Student: The target is a YbaK/EbsC family protein from Streptococcus: MKVVLENLNCTDKVAIMEIDDSFTNGRQIVDTYQFPEELGINTLFFKGKKGKQVDYLAILAPFKKKVVTKTIKKNLGYRDLEFLDKNEAEQITHQEFGAFSPFGLPSDWKILTSEDITNMPELIIGSGERRLTLKIEGKLLLELSNISVVPQNMDYIS

The starting binder is: MRKLSPKEETQYRMLLVIIRYNKRKGEEAGENIDVDKMVKELKKLSDFTEEEIREIIEEILKEP

The predicted pose of the binder on its target:
Amino acid sequence: MKVVLENLNCTDKVAIMEIDDSFTNGRQIVDTYQFPEELGINTLFFKGKKGKQVDYLAILAPFKKKVVTKTIKKNLGYRDLEFLDKNEAEQITHQEFGAFSPFGLPSDWKILTSEDITNMPELIIGSGERRLTLKIEGKLLLELSNISVVPQNMDYIS
Amino acid sequence: MRKLSPKEETQYRMLLVIIRYNKRKGEEAGENIDVDKMVKELKKLSDFTEEEIREIIEEILKEP
Repeated sequence: MKVVLENLNCTDKVAIMEIDDSFTNGRQIVDTYQFPEELGINTLFFKGKKGKQVDYLAILAPFKKKVVTKTIKKNLGYRDLEFLDKNEAEQITHQEFGAFSPFGLPSDWKILTSEDITNMPELIIGSGERRLTLKIEGKLLLELSNISVVPQNMDYIS
Repeated sequence: MRKLSPKEETQYRMLLVIIRYNKRKGEEAGENIDVDKMVKELKKLSDFTEEEIREIIEEILKEP
């Protein structure tokens, strides 16, 4: 049985689903609404330092995978790459912790994804607000002007 | 368009991506966008009024 959020369909290509706004992680969403866990995509925010330059990054990873920061640091040349503090992230992005999204980010942020994610026929991802989650075609991510598909030989998720 | 708060700018950027994607997919399928339906659904994602969302959609529909 799929989701009982049918009144939230935005268009044929994007579904907007209302969820309990007390949830702060995708596991709670999966358990409560019985979404297939394999469709869940986390958006993780990082701060990367390279010389005097500070970059902000959003890195997409499936719920059961973790970002391998060592790989990202080596391939993008960062001296340091660490999770962005959640309060700082909320202040910069105006998104809520637990629902971070690649959508709506400032254009100077880098958004990293894998080819496997963009090829998913559907995936579940944050909207920036805890009360709403998005079900989209993975290909929609390619509309983001600041997105990069990481080469497959860069194993940035495990 | 009026001056947007930082939160509204985030919402605006998200709306642009969604609208452009649906325009492209509709064009590929030879289908027209149901603007009234899209306005009501996109209102759920933003602090914009229905009229403001309609204006955003219609501006994007004019893009080549």

Tutor: Every structure and binding effect discussed here is a computational prediction, not a measurement.

Student: The first candidate has R24N, E41S and L42N. Binder Arg24 forms a salt bridge with target Glu143, Glu41 rests against target Asn9 and Cys10, and Leu42 against Cys10. Is the predicted effect on affinity enhancing, neutral or detrimental?

Tutor: Strongly detrimental, so the starting design stays. No reliable pose emerges. Losing the salt bridge may contribute, but the three effects cannot be separated.

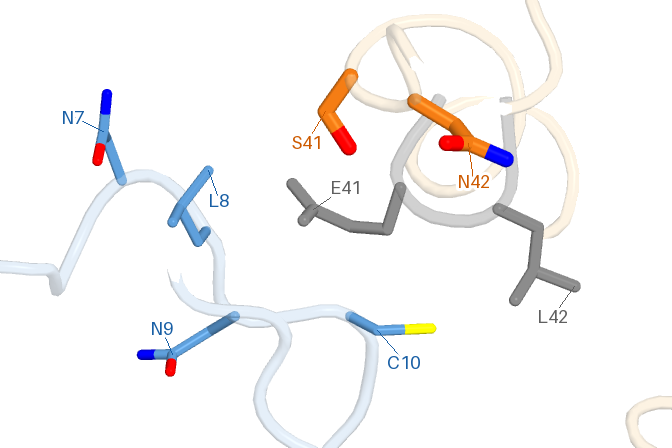
E41S and L42N overlaid on the earlier pose near target Leu8, Asn9 and Cys10, with old side chains gray, new ones orange and target residues blue. Only one of the repeated predictions is pictured each time, with dashes for its possible hydrogen bonds; the text counts only contacts that most of the models share.

Student: What is your verdict on R20A with K44N: help, hindrance or neither? Arg20 grazes target Glu143, while Lys44 contacts target Leu8 and hydrogen-bonds through its backbone to Arg131.

Tutor: A predicted hindrance. Asn44 keeps the backbone bond but loses Leu8, perhaps because it offers less nonpolar surface. Ala20 still grazes Glu143.

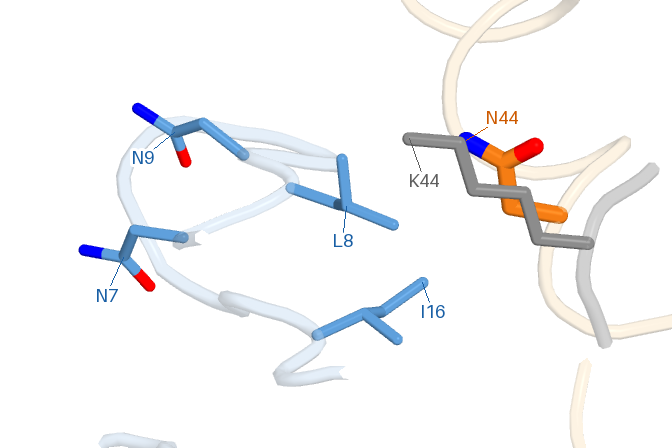
K44N near target Leu8 and Ile16.

Student: Do R13A and R20Y leave affinity intact? Arg13 hydrogen-bonds to the backbone of target Gly104 and Leu105, and Arg20 brushes Glu143.

Tutor: No, predicted affinity drops sharply, with no dependable pose. Alanine's side chain cannot make those bonds, a plausible cause, though Tyr20 may contribute.

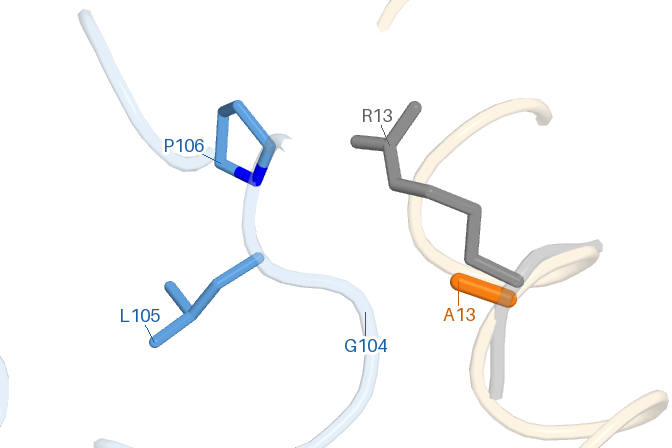
R13A overlaid on the earlier pose beside target Gly104, Leu105 and Pro106.

Student: Do E41S and K44I reduce affinity? Glu41 lies against target Asn9 and Cys10, and Lys44 against Leu8.

Tutor: No, they raise predicted affinity, and this becomes the running best. Ser41 meets target Leu5, while Ile44 contacts Val4 and Leu132 and keeps the Arg131 bond. Shedding two charges probably suits this hydrophobic patch.

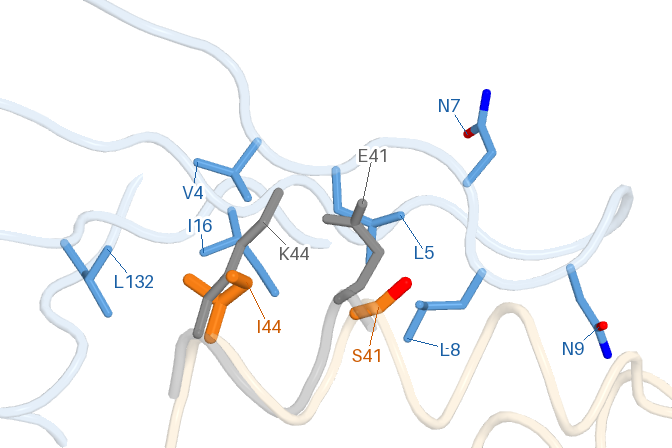
K44I and E41S near target Val4, Leu5 and Leu132.

Student: How do R24E, K37Y and L45M affect the favourability of binding? Arg24 pairs with target Glu143, Lys37 skims Leu8, and Leu45 sits against Ile16.

Tutor: It falls steeply in the prediction. Tyr37 gains contacts with target Leu5, Glu6 and Leu8, and Met45 retains Ile16. But Glu24 puts a negative charge beside Glu143, and repulsion likely outweighs those gains.

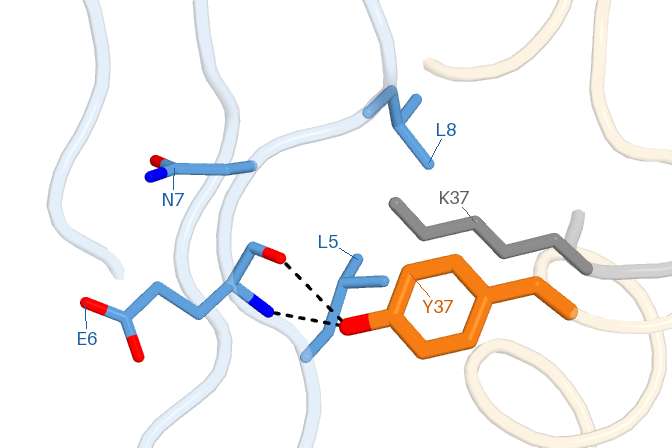
K37Y beside target Leu5, Glu6 and Leu8.

Student: How would you classify Q11E, V17I and L45Y? Gln11 brushes target Glu129, Val17 nestles against Phe103, Glu143 and Leu144, and Leu45 meets Ile16.

Tutor: As highly detrimental to predicted affinity. No credible pose remains to explain it, though crowding at positions 17 and 45 or repulsion from Glu129 is conceivable.

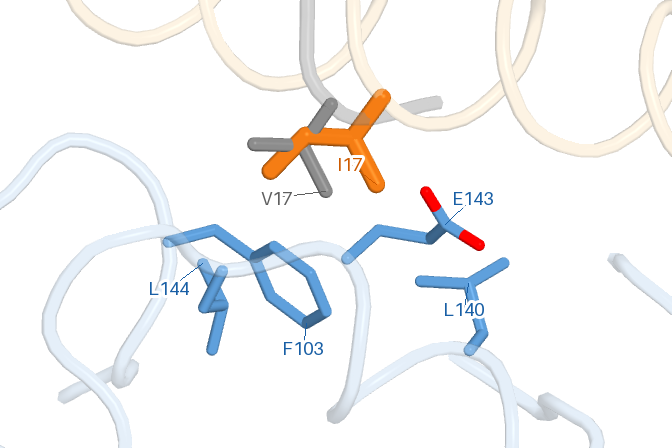
V17I among target Phe103, Leu140, Glu143 and Leu144.

Student: Are R20W, Y21R and E31Y a help or a hindrance? Arg20 grazes target Glu143, and Glu31 contacts Cys10. Tyr21 hydrogen-bonds to target Glu137 and lies against Lys139, Leu140 and Glu143.

Tutor: A large predicted hindrance, even though Arg21 forms salt bridges with target Asp12, Glu137 and Glu143. Trp20 finds no lasting partner, and Tyr31 only skims Cys10. Exposed salt bridges may be poor compensation for an aromatic ring.

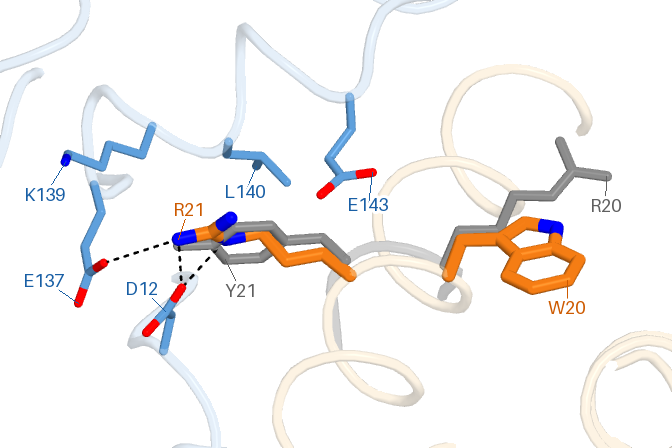
Y21R and R20W near target Asp12, Glu137 and Glu143.

Student: Does affinity survive K7H, T10M and L45R? Lys7 pairs with target Glu129, Thr10 touches Gly104 and hydrogen-bonds to Thr93's backbone, and Leu45 contacts Ile16.

Tutor: No, predicted affinity plunges. His7 trades the salt bridge for a bond to target His94's backbone, and Met10 loses the Thr93 bond. Arg45 leaves Ile16 and approaches target Arg131, where like charges probably repel.

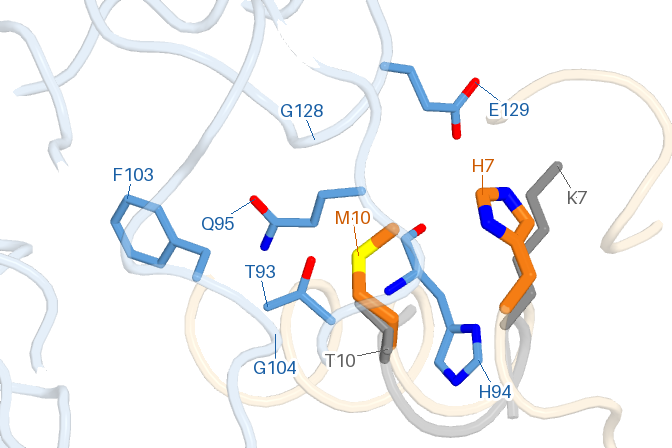
T10M and K7H near target Thr93, His94, Gly104 and Glu129.

Student: Do R2K, T10F, E31D and I44K lower affinity? Arg2 has no stable partner. Thr10 bonds to target Thr93, Glu31 touches Cys10, and Ile44 contacts Val4 and Leu132.

Tutor: Yes, the predicted reduction is large. Phe10 reaches target His94, Gln95, Gly104 and Gly128 but loses the Thr93 bond, and may be too bulky. Lys44 gains a salt bridge to target Glu6 but gives up hydrophobic Leu132 and the Arg131 bond.

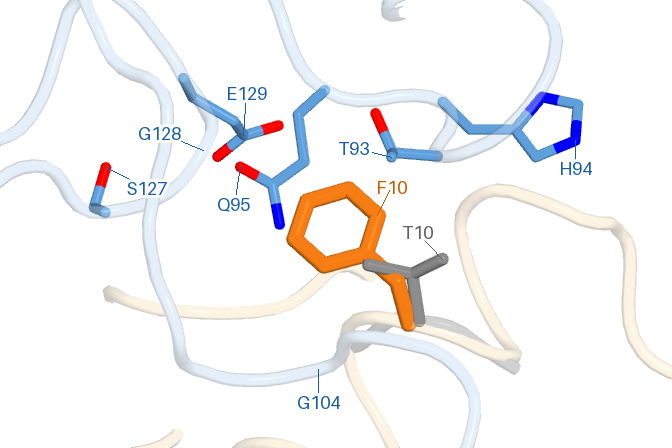
T10F near target His94, Gln95, Gly104 and Gly128.

Student: What do P6N, Q11I, R20H and N22D do to the favourability of binding? Pro6 rests on target His94, Gln11 and Arg20 graze Glu129 and Glu143 respectively, and Asn22 hydrogen-bonds to Asp12.

Tutor: It goes down in the model. Asp22 bonds to the backbone of target Asn9, Cys10 and Thr11, but binder Arg13 loses its hold on Leu105, which may matter more.

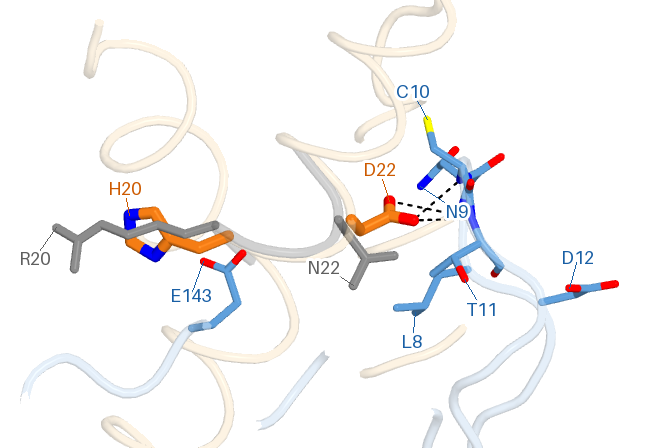
N22D and R20H near target Asn9, Cys10, Thr11 and Glu143.

Student: Are T10G and M38L enhancing, neutral or detrimental? Thr10 bonds to target Thr93 and touches Gly104, while Met38 has no persistent contact.

Tutor: Enhancing, by prediction, giving a new running best. Gly10 only brushes Gly104, so the Thr93 bond appears dispensable. Leu38 adds hydrophobic contact with target Leu8. Either that or reduced bulk at position 10 could explain the gain.

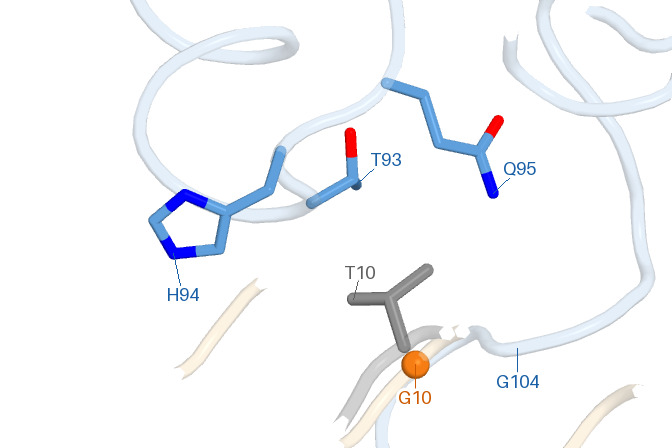
T10G near target Thr93 and Gly104.

Student: What is your verdict on V17I with L42F? Val17 contacts target Phe103 and Glu143, and Leu42 has no regular partner.

Tutor: A hindrance, the model suggests. Ile17 adds target Leu140 and Leu144, while Phe42 finds no partner. More contacts need not mean a better fit, and isoleucine may crowd this spot.

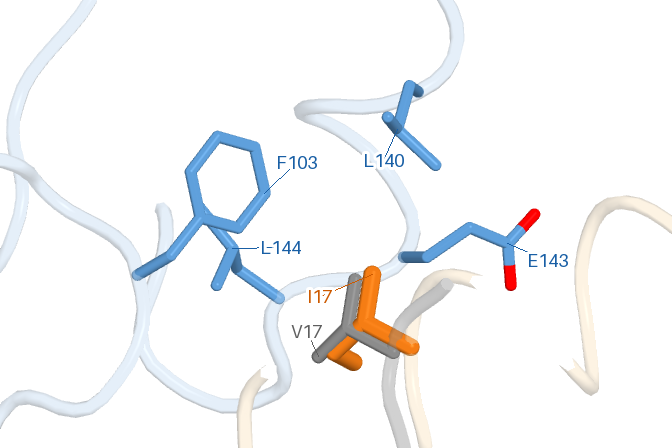
V17I against target Phe103, Leu140, Glu143 and Leu144.

Student: Do M14T, V17A, N22F and K25Q leave affinity intact? Binder Met14 and Val17 meet target Phe103, with Val17 also touching Glu143. Asn22 skims target Leu8 through Cys10, and Lys25 skims Cys10, Thr11 and Glu137.

Tutor: Predicted affinity actually increases, making this the running best. Thr14 adds a bond to target Gly104's backbone, and Ala17 keeps both contacts. Phe22 covers target Leu8 and Val14, while Gln25 and binder Glu28 engage Lys139. Smaller side chains may let the helix settle as the ring buries hydrophobic surface, though no substitution earns sole credit.

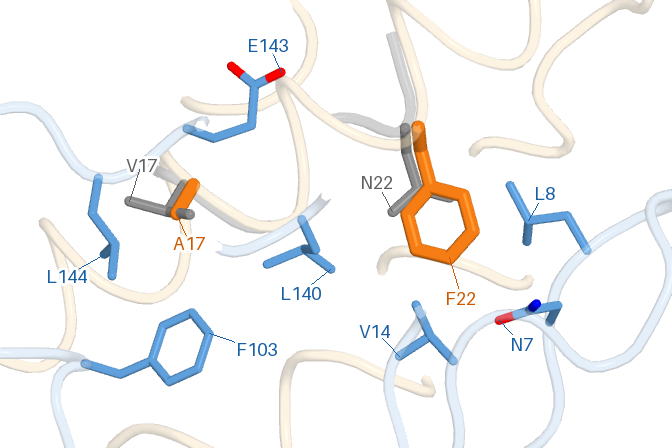
V17A and N22F near target Leu8, Val14, Phe103 and Glu143.

Student: Do K3P, I33V and V39A reduce affinity? Only Ile33 touches the target, lightly, at Leu8.

Tutor: No, they raise it in the prediction, and all three carry forward. Val33 brushes target Asn7 and Leu8, and the others remain uninvolved. The contacts do not explain this gain.

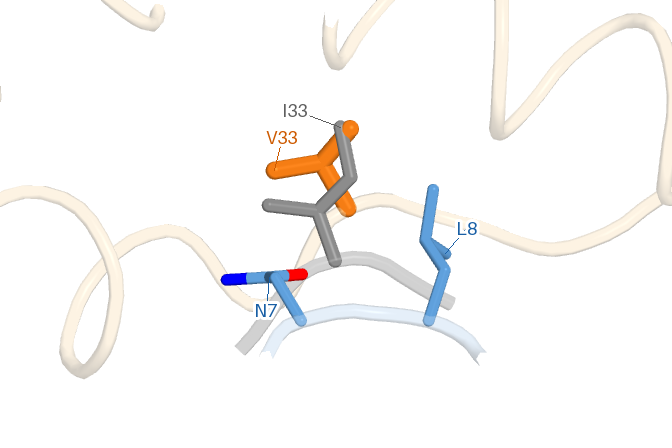
I33V beside target Asn7 and Leu8.

Student: How does binding favourability respond to R20Q, Q25Y and N32V? Arg20 now lies against target Glu143, Gln25 against Cys10, and Asn32 grazes Leu8.

Tutor: It is predicted to decline. Tyr25 shifts to target Lys139, and Val32's backbone bonds to Asn9. Gln20 still meets Glu143, but losing the complementary charge may cost more than those contacts return.

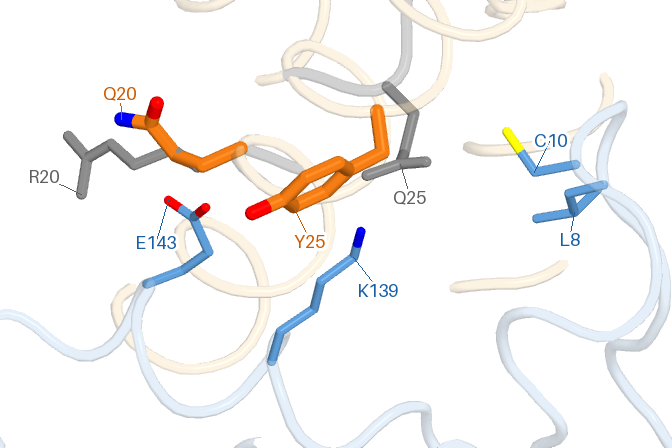
Q25Y and R20Q near target Cys10, Lys139 and Glu143.

Student: How would you classify I18L, Y21S, E31A and L42V? Tyr21 contacts target Val14, Lys139 and Leu140 and bonds to Glu137. Ile18 brushes target Leu5 and Leu140, Glu31 brushes Leu8 and Asn9, and Leu42 rests on Leu5.

Tutor: Severely detrimental in the prediction, with no trustworthy pose. Removing the well-connected tyrosine ring is the likeliest cause, though it is not isolated.

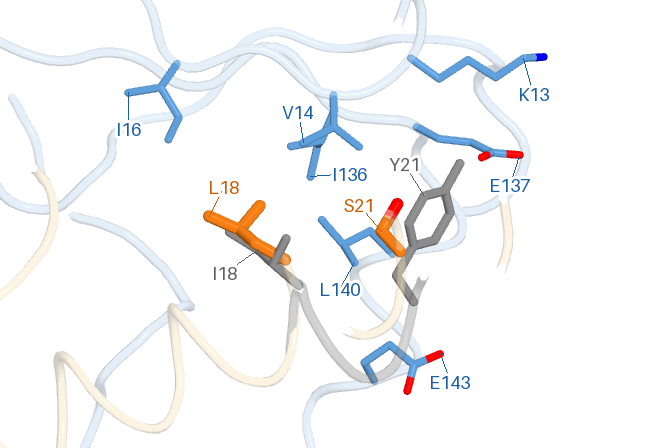
Y21S and I18L near target Val14, Glu137 and Leu140.

Student: Which design is best overall?

Tutor: The one combining K3P, T10G, M14T, V17A, N22F, K25Q, I33V, M38L, V39A, E41S and K44I. It has a confidently modelled interface and is predicted to bind far better than the start.

Its sequence is: MRPLSPKEEGQYRTLLAIIRYFKRQGEEAGENVDVDKLAKSLKILSDFTEEEIREIIEEILKEP

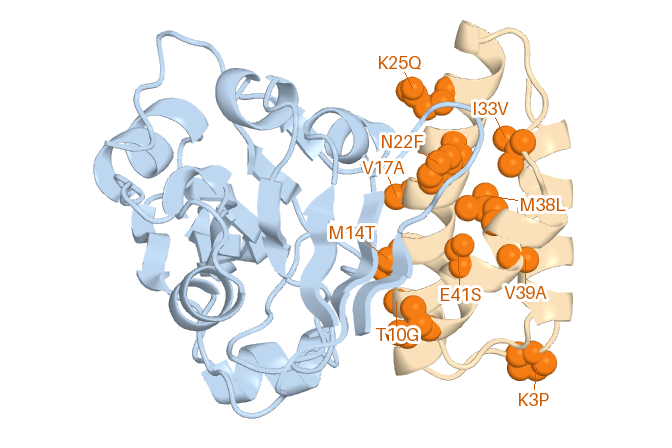
The final complex, with the target pale blue, the binder pale orange and side chains that differ from the start as orange spheres.

Student: What does this target want from a binder?

Tutor: On the first helix, the predictions favor Arg13 and Thr14 bonding to the target backbone around Gly104, Tyr21 between target Val14, Glu137 and Leu140, and Phe22 on the nonpolar surface around target Leu5 and Val14. They favor small residues at binder positions 10 and 17, arginines at 20 and 24 facing target Glu143, and Glu28 opposite target Lys139.

On the second helix, they favor Ser41 and Leu42 against target Leu5, with hydrophobic Ile44 and Leu45 covering target Ile16 and Leu132. They disfavor bulk at 10 and 17, negative charge at 24, positive charge at 44 or 45, and replacing Arg13 or Tyr21. Because substitutions always come in groups, each preference remains an inference.